Target, a DUF5067 domain-containing protein from Carnobacteriaceae: MKKLLVVFASLFFLSACSSTKSMAVFTFDARTQDVALEDVVLVAADDEVYLQPTFQLFAIEKLDGGPEEPIKGAVINLYDEDKEWLYSFNIGENQEGVLDTRTTPLDGDLVGKVLKSKNIKAGKKLVIEFIYEKDLVEIKEEVVVEL

Starting design, a 94-residue minibinder: SPFDFFSDLDPPERFKRIYQLLPLMLAIVNGEKPKFDENFNADDVDEDSINKIISKFEDFMNNLGFNEDGTIVLDDEDIKQLEELLEEIEKLLQ

Modelled complex:
């Protein structure tokens, strides 16, 4: 009886002293012919997902040296594979709503965002929806990324 | 490597990204809300120190254990190394 109680208490202490923790880190880029989203970093622990303020959003330049057509009104929506909305990559407005050559998160958004999803896991998919205007035409494209 | 996501960046920018990621990893391990340093400035940090931090971080990440669902597993030694690396970066930034 005494020896069994001591062993049982020791097993509880060993379990309580475990410091093994887990998280998942996923990185991806996504692009259309006109717009690139790069350096997206997601850190998932349980159903909490942290979006790092590392991503860059830019209009893809032509290499032939001609003036690039302006990309306006860019909104990039992030969905999990069940099409649940997670986040919208919005940049600060410029004077004419034109996407600059390269845009990073606003300075005031240095804290990582917290999202809710159980679908940010290896083998799952994300859907990135690009919505923008080019040559007065609205373009909507979806890019699928596997985690 | 799942952690080559900064490979296109110049070393100072990779250094900044590592400094943004480390506090989050520690907060998750400790069951705490992450805190981010808004006042990152590495103008006075020499290139050799930056490259050393990048190499240490890459070595650390490459030696982690991974579960089948893509989660990384941190034991006590991993946590200690993570804390030491962050402390080293913070000393460089002072």
């Amino acid at each position: 009886m005494k020896k069994l109680l001591v062993v049982f208490a020791s097993l509880f202490f060993l379990s309580a002293c475990s410091s093994t923790k887990s998280m998942a880190v996923f990185t991806f880029d996504a692009r259309t012919q006109d717009v690139a989203l790069e350096d997206v970093v997601l850190v998932a622990a349980d159903d909490e997902v942290y979006l790092q303020p590392t991503f860059q959003l830019f209009a893809i330049e032509k290499l032939d040296g001609g003036p690039e057509e302006p990309i306006k009104g860019a909104v990039i929506n992030l969905y999990d594979e069940d099409k649940e909305w997670l986040y919208s990559f919005n940049i600060g407005e410029n004077q004419e709503g034109v996407l600059d050559t390269r845009t990073t998160p606003l300075d005031g958004d240095l804290v990582g965002k917290v999202l809710k999803s159980k679908n940010i896991k290896a083998g799952k998919k994300l859907v990135i929806e690009f919505i923008y205007e080019k040559d007065l035409v609205e373009i909507k494209e979806e890019v699928v990324v596997e985690l | 490597s799942p952690f080559d996501f900064f490979s296109d960046l110049d070393p100072p920018e990779r250094f900044k990204r590592i400094y943004q990621l480390l506090p989050l990893m520690l907060a998750i391990v400790n069951g705490e809300k992450p805190k981010f340093d808004e006042n990152f400035n590495a103008d006075d940090v020499d290139e050799d120190s930056i490259n050393k931090i990048i190499s240490k971080f890459e070595d650390f990440m490459n030696n982690l254990g991974f579960n089948e669902d893509g989660t990384i597993v941190l034991d006590d030694e991993d946590i200690k190394q993570l804390e030491e690396l962050l402390e080293e970066i913070e000393k460089l930034l002072q």

The site was a largely hydrophobic face of the target's β-strands, bordered by loops. The binder's first helix laid Leu24, Met25 and Ile28 across target Met23, Val43 and Tyr50, while its N-terminal phenylalanines covered target Val25, Thr27 and Val41. In its second strand, Ile72 and Leu74 formed backbone hydrogen bonds with target Met23 and Lys21.

All structures and outcomes described here were computed; none was measured. Each round mutated the template, the best design up to that point.

## Round 1

Leu24Glu + Phe36Tyr was predicted to diminish binding and was discarded. Binder Leu24 had rested on target Val43 and Tyr50, and loop residue Phe36 on target Val111. The variant could not be placed reliably. Burying a carboxylate in a hydrophobic patch was a plausible cause, although the two mutations were not separated.

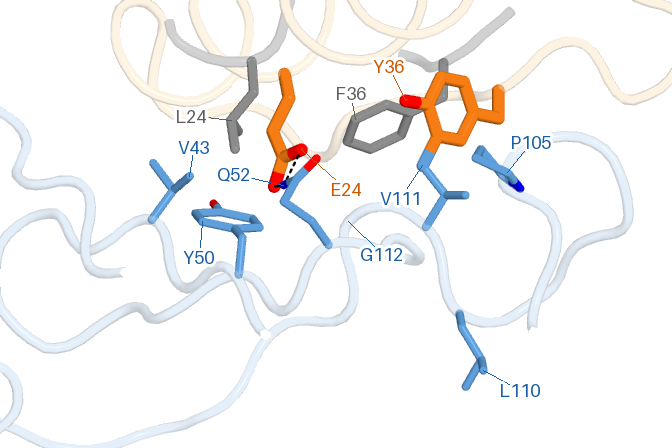
Leu24Glu + Phe36Tyr near target Val43, Tyr50 and Val111, with old side chains gray, new ones orange and target residues blue. The close-ups each come from a single predicted structure, whose polar contacts are dashed; the discussion ignores those that don't recur across predictions.

## Round 2

With Gln20Glu + Leu24Ile + Glu38Pro, the modelled interface improved greatly, and the variant became the template. On the first helix, Gln20 had only grazed target Gln52 and Thr54; Glu20 lay against both and Pro53, hydrogen-bonding to the Thr54 side chain and backbone. Ile24 kept its hydrophobic contacts and added target Gln52, while Pro38, in a loop, made no lasting contact. Binder Arg17 also gained hydrogen bonds to target Asp39 and Gln52. The new polar network probably contributed, but no mutation was isolated.

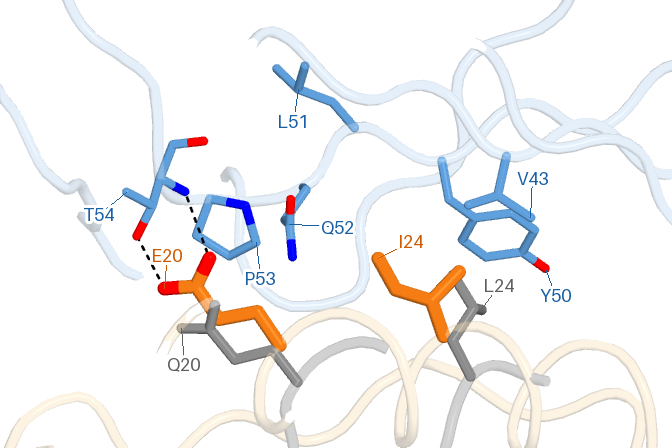
Gln20Glu + Leu24Ile with target Val43, Tyr50, Gln52, Pro53 and Thr54.

## Round 3

The calculation strongly disfavored Lys16Glu + Val73Ile + Leu74Lys, and the template stood. Binder Lys16 had brushed target Thr54, while strand residues Val73 and Leu74 had touched target Thr20 and Met23, respectively. No dependable pose emerged; a charged lysine may have been a poor partner for the target's methionine.

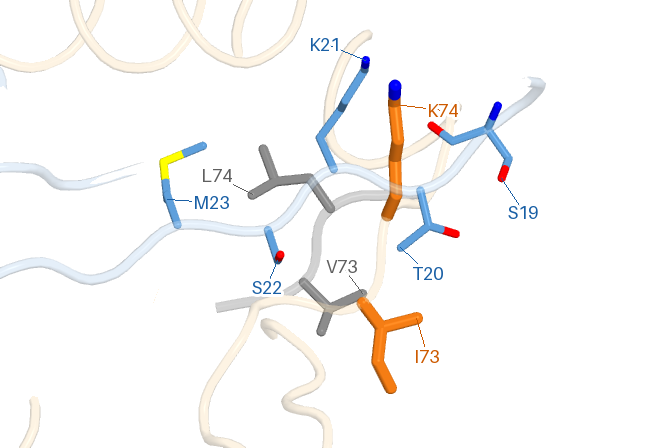
Val73Ile + Leu74Lys overlaid on the template pose, beside target Thr20, Lys21 and Met23.

## Round 4

Ile28Leu + Lys33Ala was expected to reduce affinity and was dropped. Like isoleucine, Leu28 contacted target Met23, Val43, Ala45 and Tyr50. Loop residue 33 lost target Gly112 and only skimmed Tyr50, and binder Phe36 left target Pro53. A looser loop may have outweighed contacts gained elsewhere.

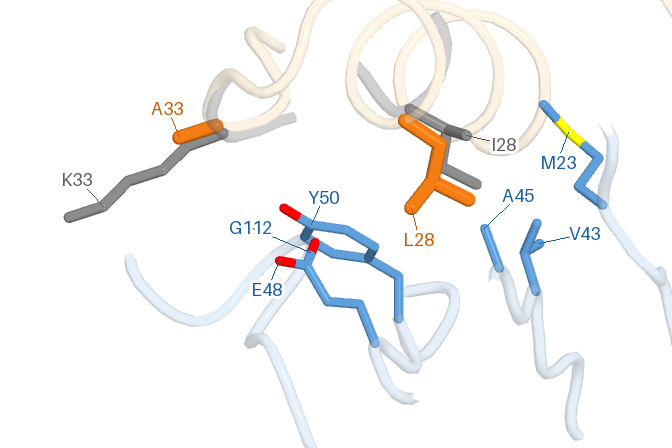
Ile28Leu + Lys33Ala with target Met23, Val43, Ala45, Tyr50 and Gly112.

## Round 5

The modelled interface deteriorated sharply with Phe3Ile + Leu74Phe, which was not kept. Binder Phe3 had covered target Val25, and Leu74 target Met23. The variant's placement was uncertain. Both replacements were hydrophobic, suggesting a problem of shape.

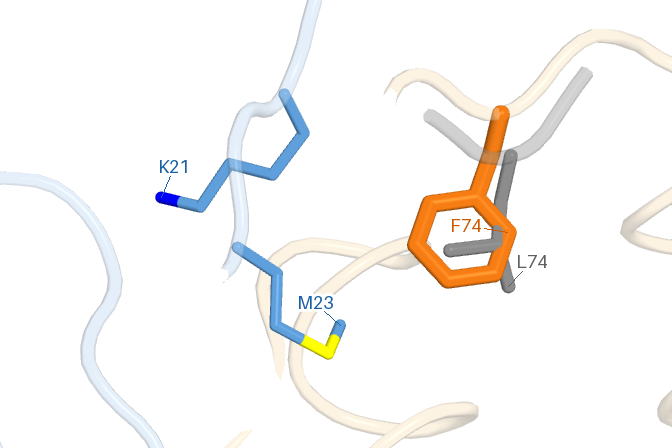
Leu74Phe beside target Lys21 and Met23.

## Round 6

Phe5Leu + Arg17Met was predicted to boost binding and was carried forward. Leu5, in the N-terminal loop, retained target Val25 but released Thr27. Met17, on the first helix, gave up arginine's side-chain hydrogen bonds but still touched target Thr54 and bonded to Gln52 through its own backbone. Binder Glu20 gained a hydrogen bond to target Gln52. Arginine's bonds may not have repaid the cost of desolvating its charge, though either mutation could explain the gain.

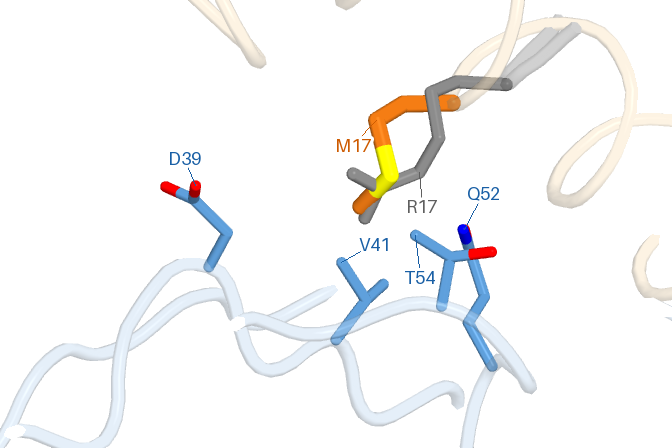
Arg17Met with target Asp39, Val41, Gln52 and Thr54.

## Round 7

Phe6His + Lys35Asp + Leu74Asp was heavily disfavored by the calculation and set aside. No reliable complex was obtained. Binder Lys35 had lacked a stable contact, but Phe6 and Leu74 had covered target Val41 and Met23, nonpolar surfaces that polar replacements probably suited poorly.

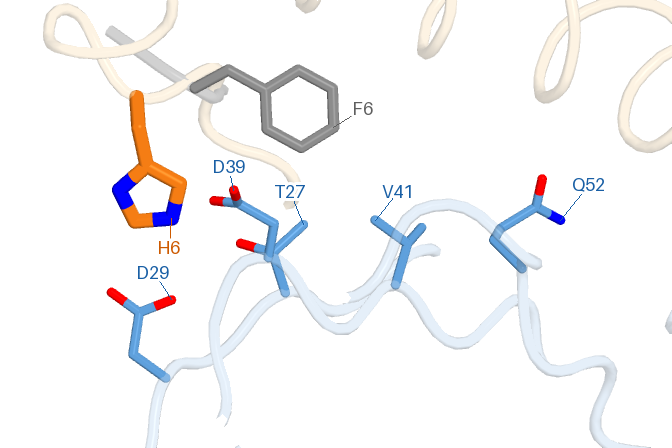
Phe6His near target Thr27, Asp39 and Val41.

## Round 8

For Leu9Asn + Lys16Glu + Asp69Asn, the modelled interface deteriorated, leaving the template unchanged. In the binder's loops, Asn9 gained a hydrogen bond to target Asp39 and residue 69 stayed peripheral. Glu16 largely withdrew from target Thr54, and binder Glu20 lost its hydrogen bonds to target Gln52 and Thr54. A second carboxylate one helical turn away may have unsettled it.

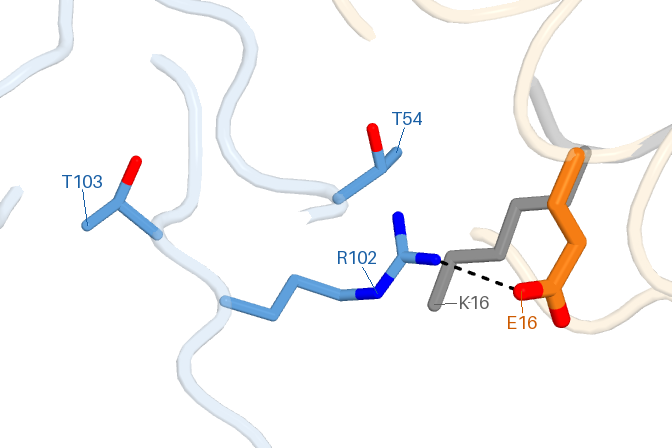
Lys16Glu with target Thr54, Arg102 and Thr103.

## Round 9

Phe36Tyr + Asp69Glu + Leu74Ile was expected to reduce affinity substantially and was rejected. Tyr36 kept target Pro53 and Val111, Glu69 lost only a marginal contact, and Ile74 touched target Met23 while pairing with the Lys21 backbone. These contacts did not explain the decline.

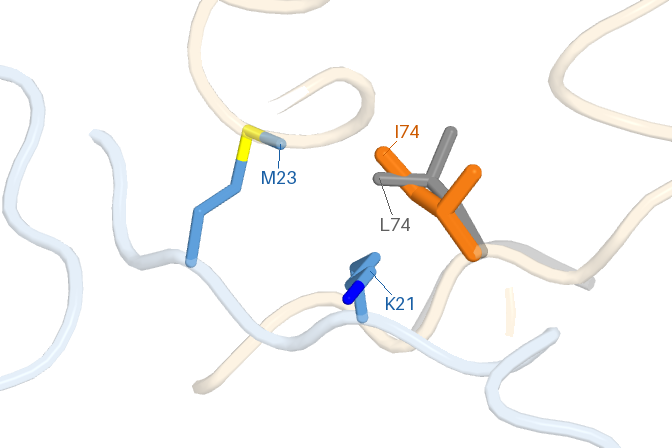
Leu74Ile beside target Lys21 and Met23.

## Round 10

Pro34Val + Ile72Val + Leu74Tyr was predicted to diminish binding severely, so the template remained. Binder Pro34 had sat against target Tyr50 and Val111, and both strand residues against target Met23. The variant had no trustworthy pose. A more flexible loop or an ill-fitting strand could have been responsible.

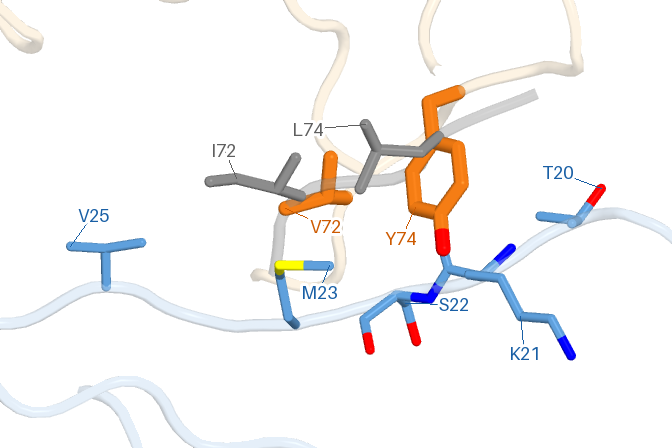
Ile72Val + Leu74Tyr overlaid on the template pose, near target Lys21, Met23 and Val25.

## Round 11

With Phe6Leu + Ile28Val + Leu74Phe, the modelled interface deteriorated markedly, and the variant was discarded. Leu6 no longer held target Val41, and Val28 lost target Val43 and Ala45, although Phe74 still met target Met23. Binder Leu5 and Leu21 also left target Val25. The smaller side chains at 6 and 28 apparently underfilled the site.

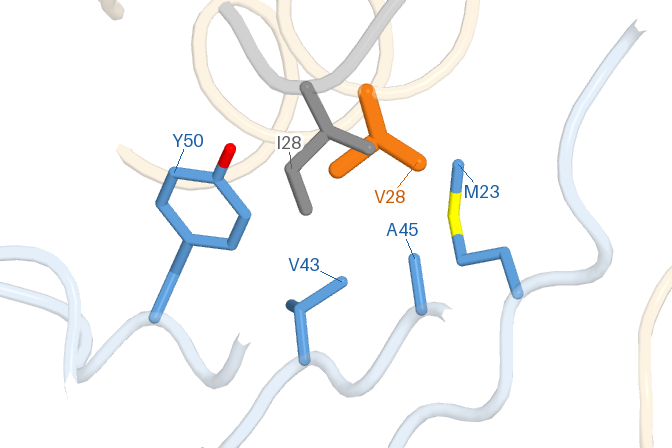
Ile28Val with target Met23, Val43, Ala45 and Tyr50.

## Round 12

Ile72Leu + Glu87Ala left predicted binding essentially unchanged, and the template was retained. Leu72 preserved both the backbone hydrogen bond and the packing with target Met23, consistent with tolerance for a similarly sized aliphatic residue. Position 87, on the binder's third helix, had no persistent target contact in either form.

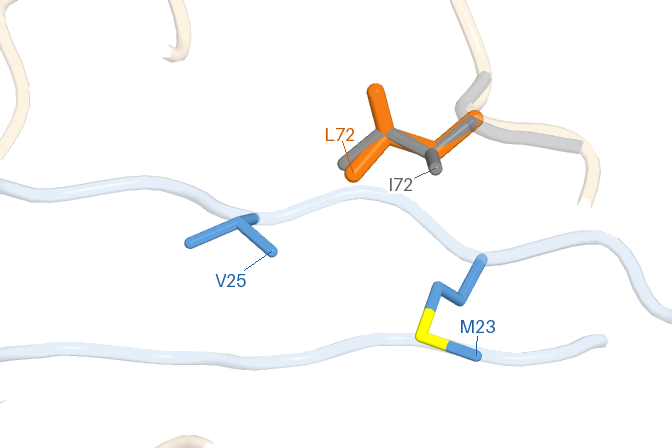
Ile72Leu beside target Met23 and Val25.

## Round 13

The calculation strongly disfavored Phe6Leu + Ile28Phe, which was not adopted. Phe28 additionally reached target Ala44 and Glu48, but the binder shifted, with Leu6 off target Val41 and Leu5 and Leu21 off target Val25. The same losses had accompanied Phe6Leu in round 11, casting suspicion on that mutation, though the bulkier ring at 28 may also have displaced the helix.

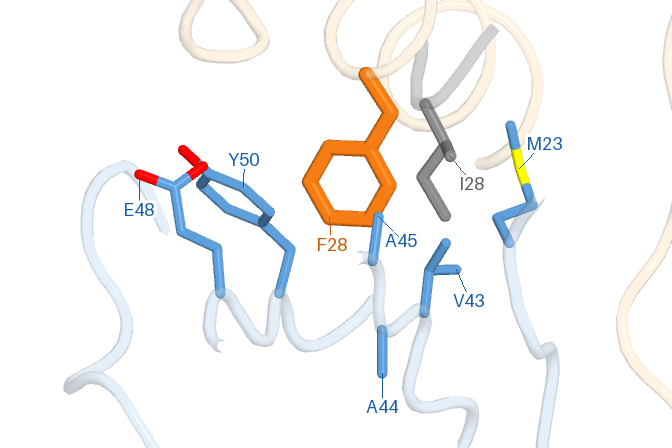
Ile28Phe with target Met23, Val43, Ala44, Ala45, Glu48 and Tyr50.

## Round 14

Phe6Ala + Lys16His was expected to reduce affinity greatly and was dropped. His16 maintained contact with target Thr54, whereas Ala6 lost target Val41 and neighboring Leu5 lost target Val25. Removal of the phenyl ring seemed the likelier cause.

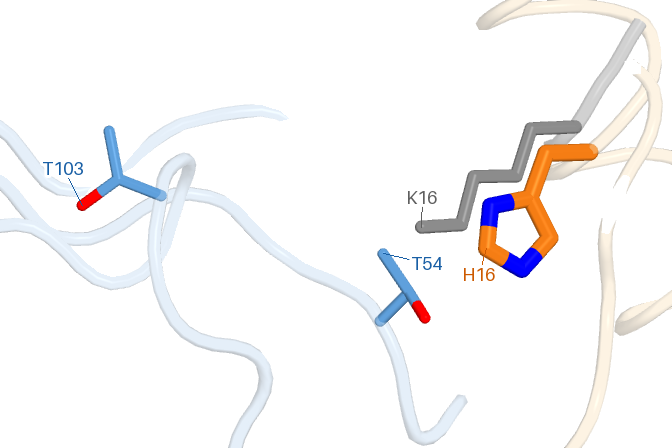
Lys16His near target Thr54 and Thr103.

## Round 15

Glu20Gly + Met25Glu made the modelled interface deteriorate steeply, and the template stood. The binder could not be positioned with confidence. Glycine removed the side chain that had bonded to target Gln52 and Thr54, and it tends to destabilize helices; Glu25 put a charge where methionine had met target Met23. Either might have sufficed.

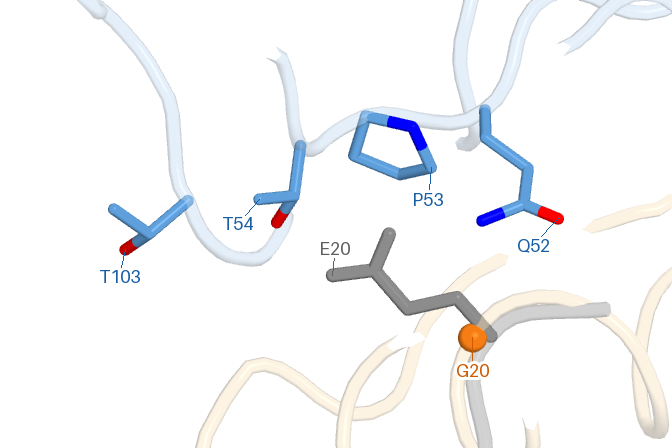
Glu20Gly overlaid on the template pose, with target Gln52, Pro53 and Thr54.

## Round 16

Phe6Val + Leu9Tyr + Asn67Glu was predicted to diminish binding sharply and was rejected. No convincing pose was found. Binder Leu9 and Asn67 had only grazed target Asp39 and Ser22, so losing the Phe6 ring from target Val41 was a plausible cause, though crowding by Tyr9 could not be excluded.

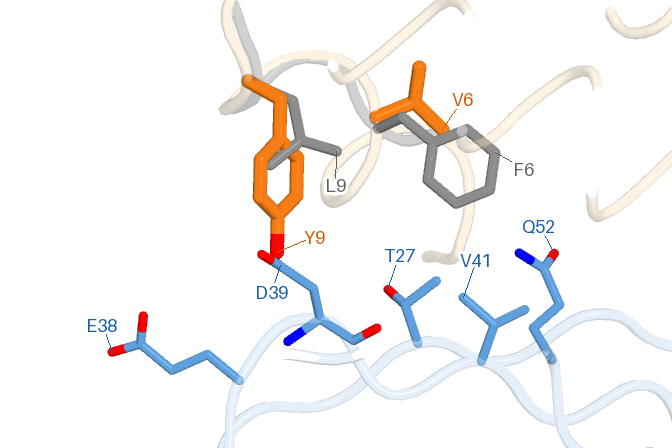
Phe6Val + Leu9Tyr overlaid on the template pose, near target Thr27, Asp39 and Val41.

## Round 17

Leu21Phe + Glu77Lys + Lys91Arg was strongly disfavored by the calculation and was not kept. On the first helix, Phe21 retained target Val25 and added Val43, while Glu20 lost its hydrogen bond to target Gln52. The third-helix positions 77 and 91 never engaged the target steadily. The ring may have crowded the interface, but the contacts hardly accounted for so large a decline.

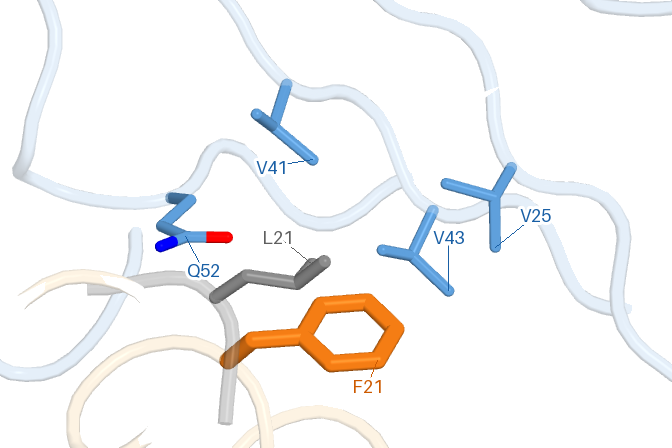
Leu21Phe with target Val25, Val41, Val43 and Gln52.

## Round 18

With Met17Leu + Leu21Phe + Lys35Arg, the modelled interface deteriorated drastically, leaving the template in place. Binder Met17 had engaged target Gln52 and Thr54, and Leu21 target Val25; Lys35 had no regular partner. The variant's pose was unreliable. The result again suggested, without isolating the effect, that phenylalanine fitted position 21 poorly.

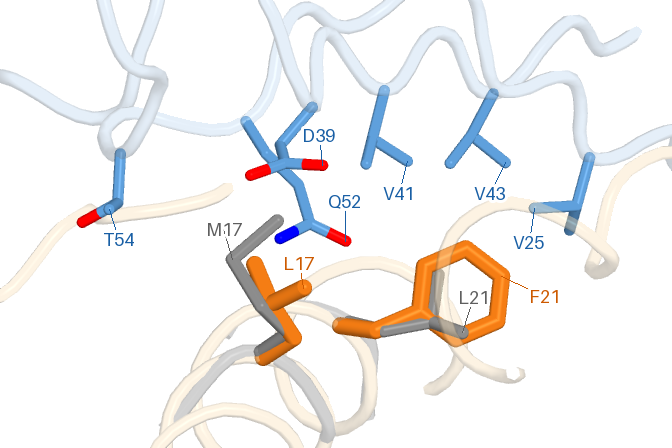
Met17Leu + Leu21Phe overlaid on the template pose, with target Val25, Val43, Gln52 and Thr54.

## Final design

The best design was that of round 6: SPFDLFSDLDPPERFKMIYELLPIMLAIVNGEKPKFDPNFNADDVDEDSINKIISKFEDFMNNLGFNEDGTIVLDDEDIKQLEELLEEIEKLLQ

It carried Phe5Leu + Arg17Met + Gln20Glu + Leu24Ile + Glu38Pro. Its interface was modelled with confidence, and the calculation greatly favored it over the starting design.

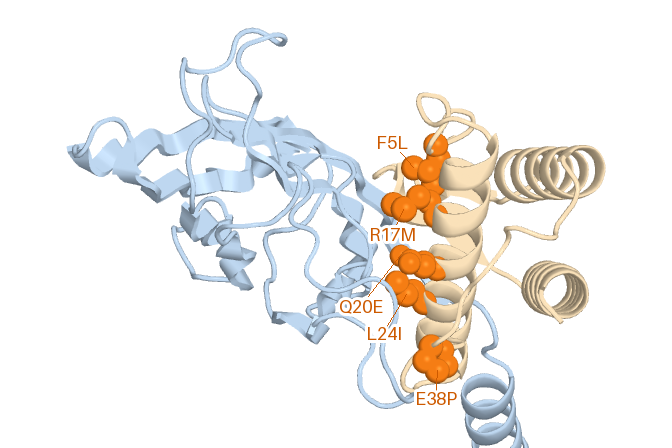
The final complex, with the target pale blue, the binder pale orange and side chains that differ from the start as orange spheres.

## What the target wants

The predictions favored a helix presenting medium-sized, nonaromatic hydrophobic side chains (Leu21, Ile24, Met25 and Ile28) to target Met23, Val25, Val43, Ala45 and Tyr50. Beside this patch they favored a hydrogen-bond acceptor, binder Glu20, facing target Gln52 and Thr54, with binder Lys16 and Met17 alongside. Binder loops extended the nonpolar cover: Leu5 on target Val25, aromatic Phe6 on target Val41, and Pro34 and Phe36 around target Val111. The binder's strand paired with target Met23 through isoleucine or leucine at 72, with leucine at 74.

Changes to avoid, as inferred from combined mutations, were charges at binder positions 24, 25 or 74, glutamate at 16, glycine at 20, and phenylalanine at 21. Every variant that replaced binder Phe6, Ile28 or Leu74 was disfavored, even with conservative substitutions, suggesting that predicted binding depended on side-chain shape as well as hydrophobicity.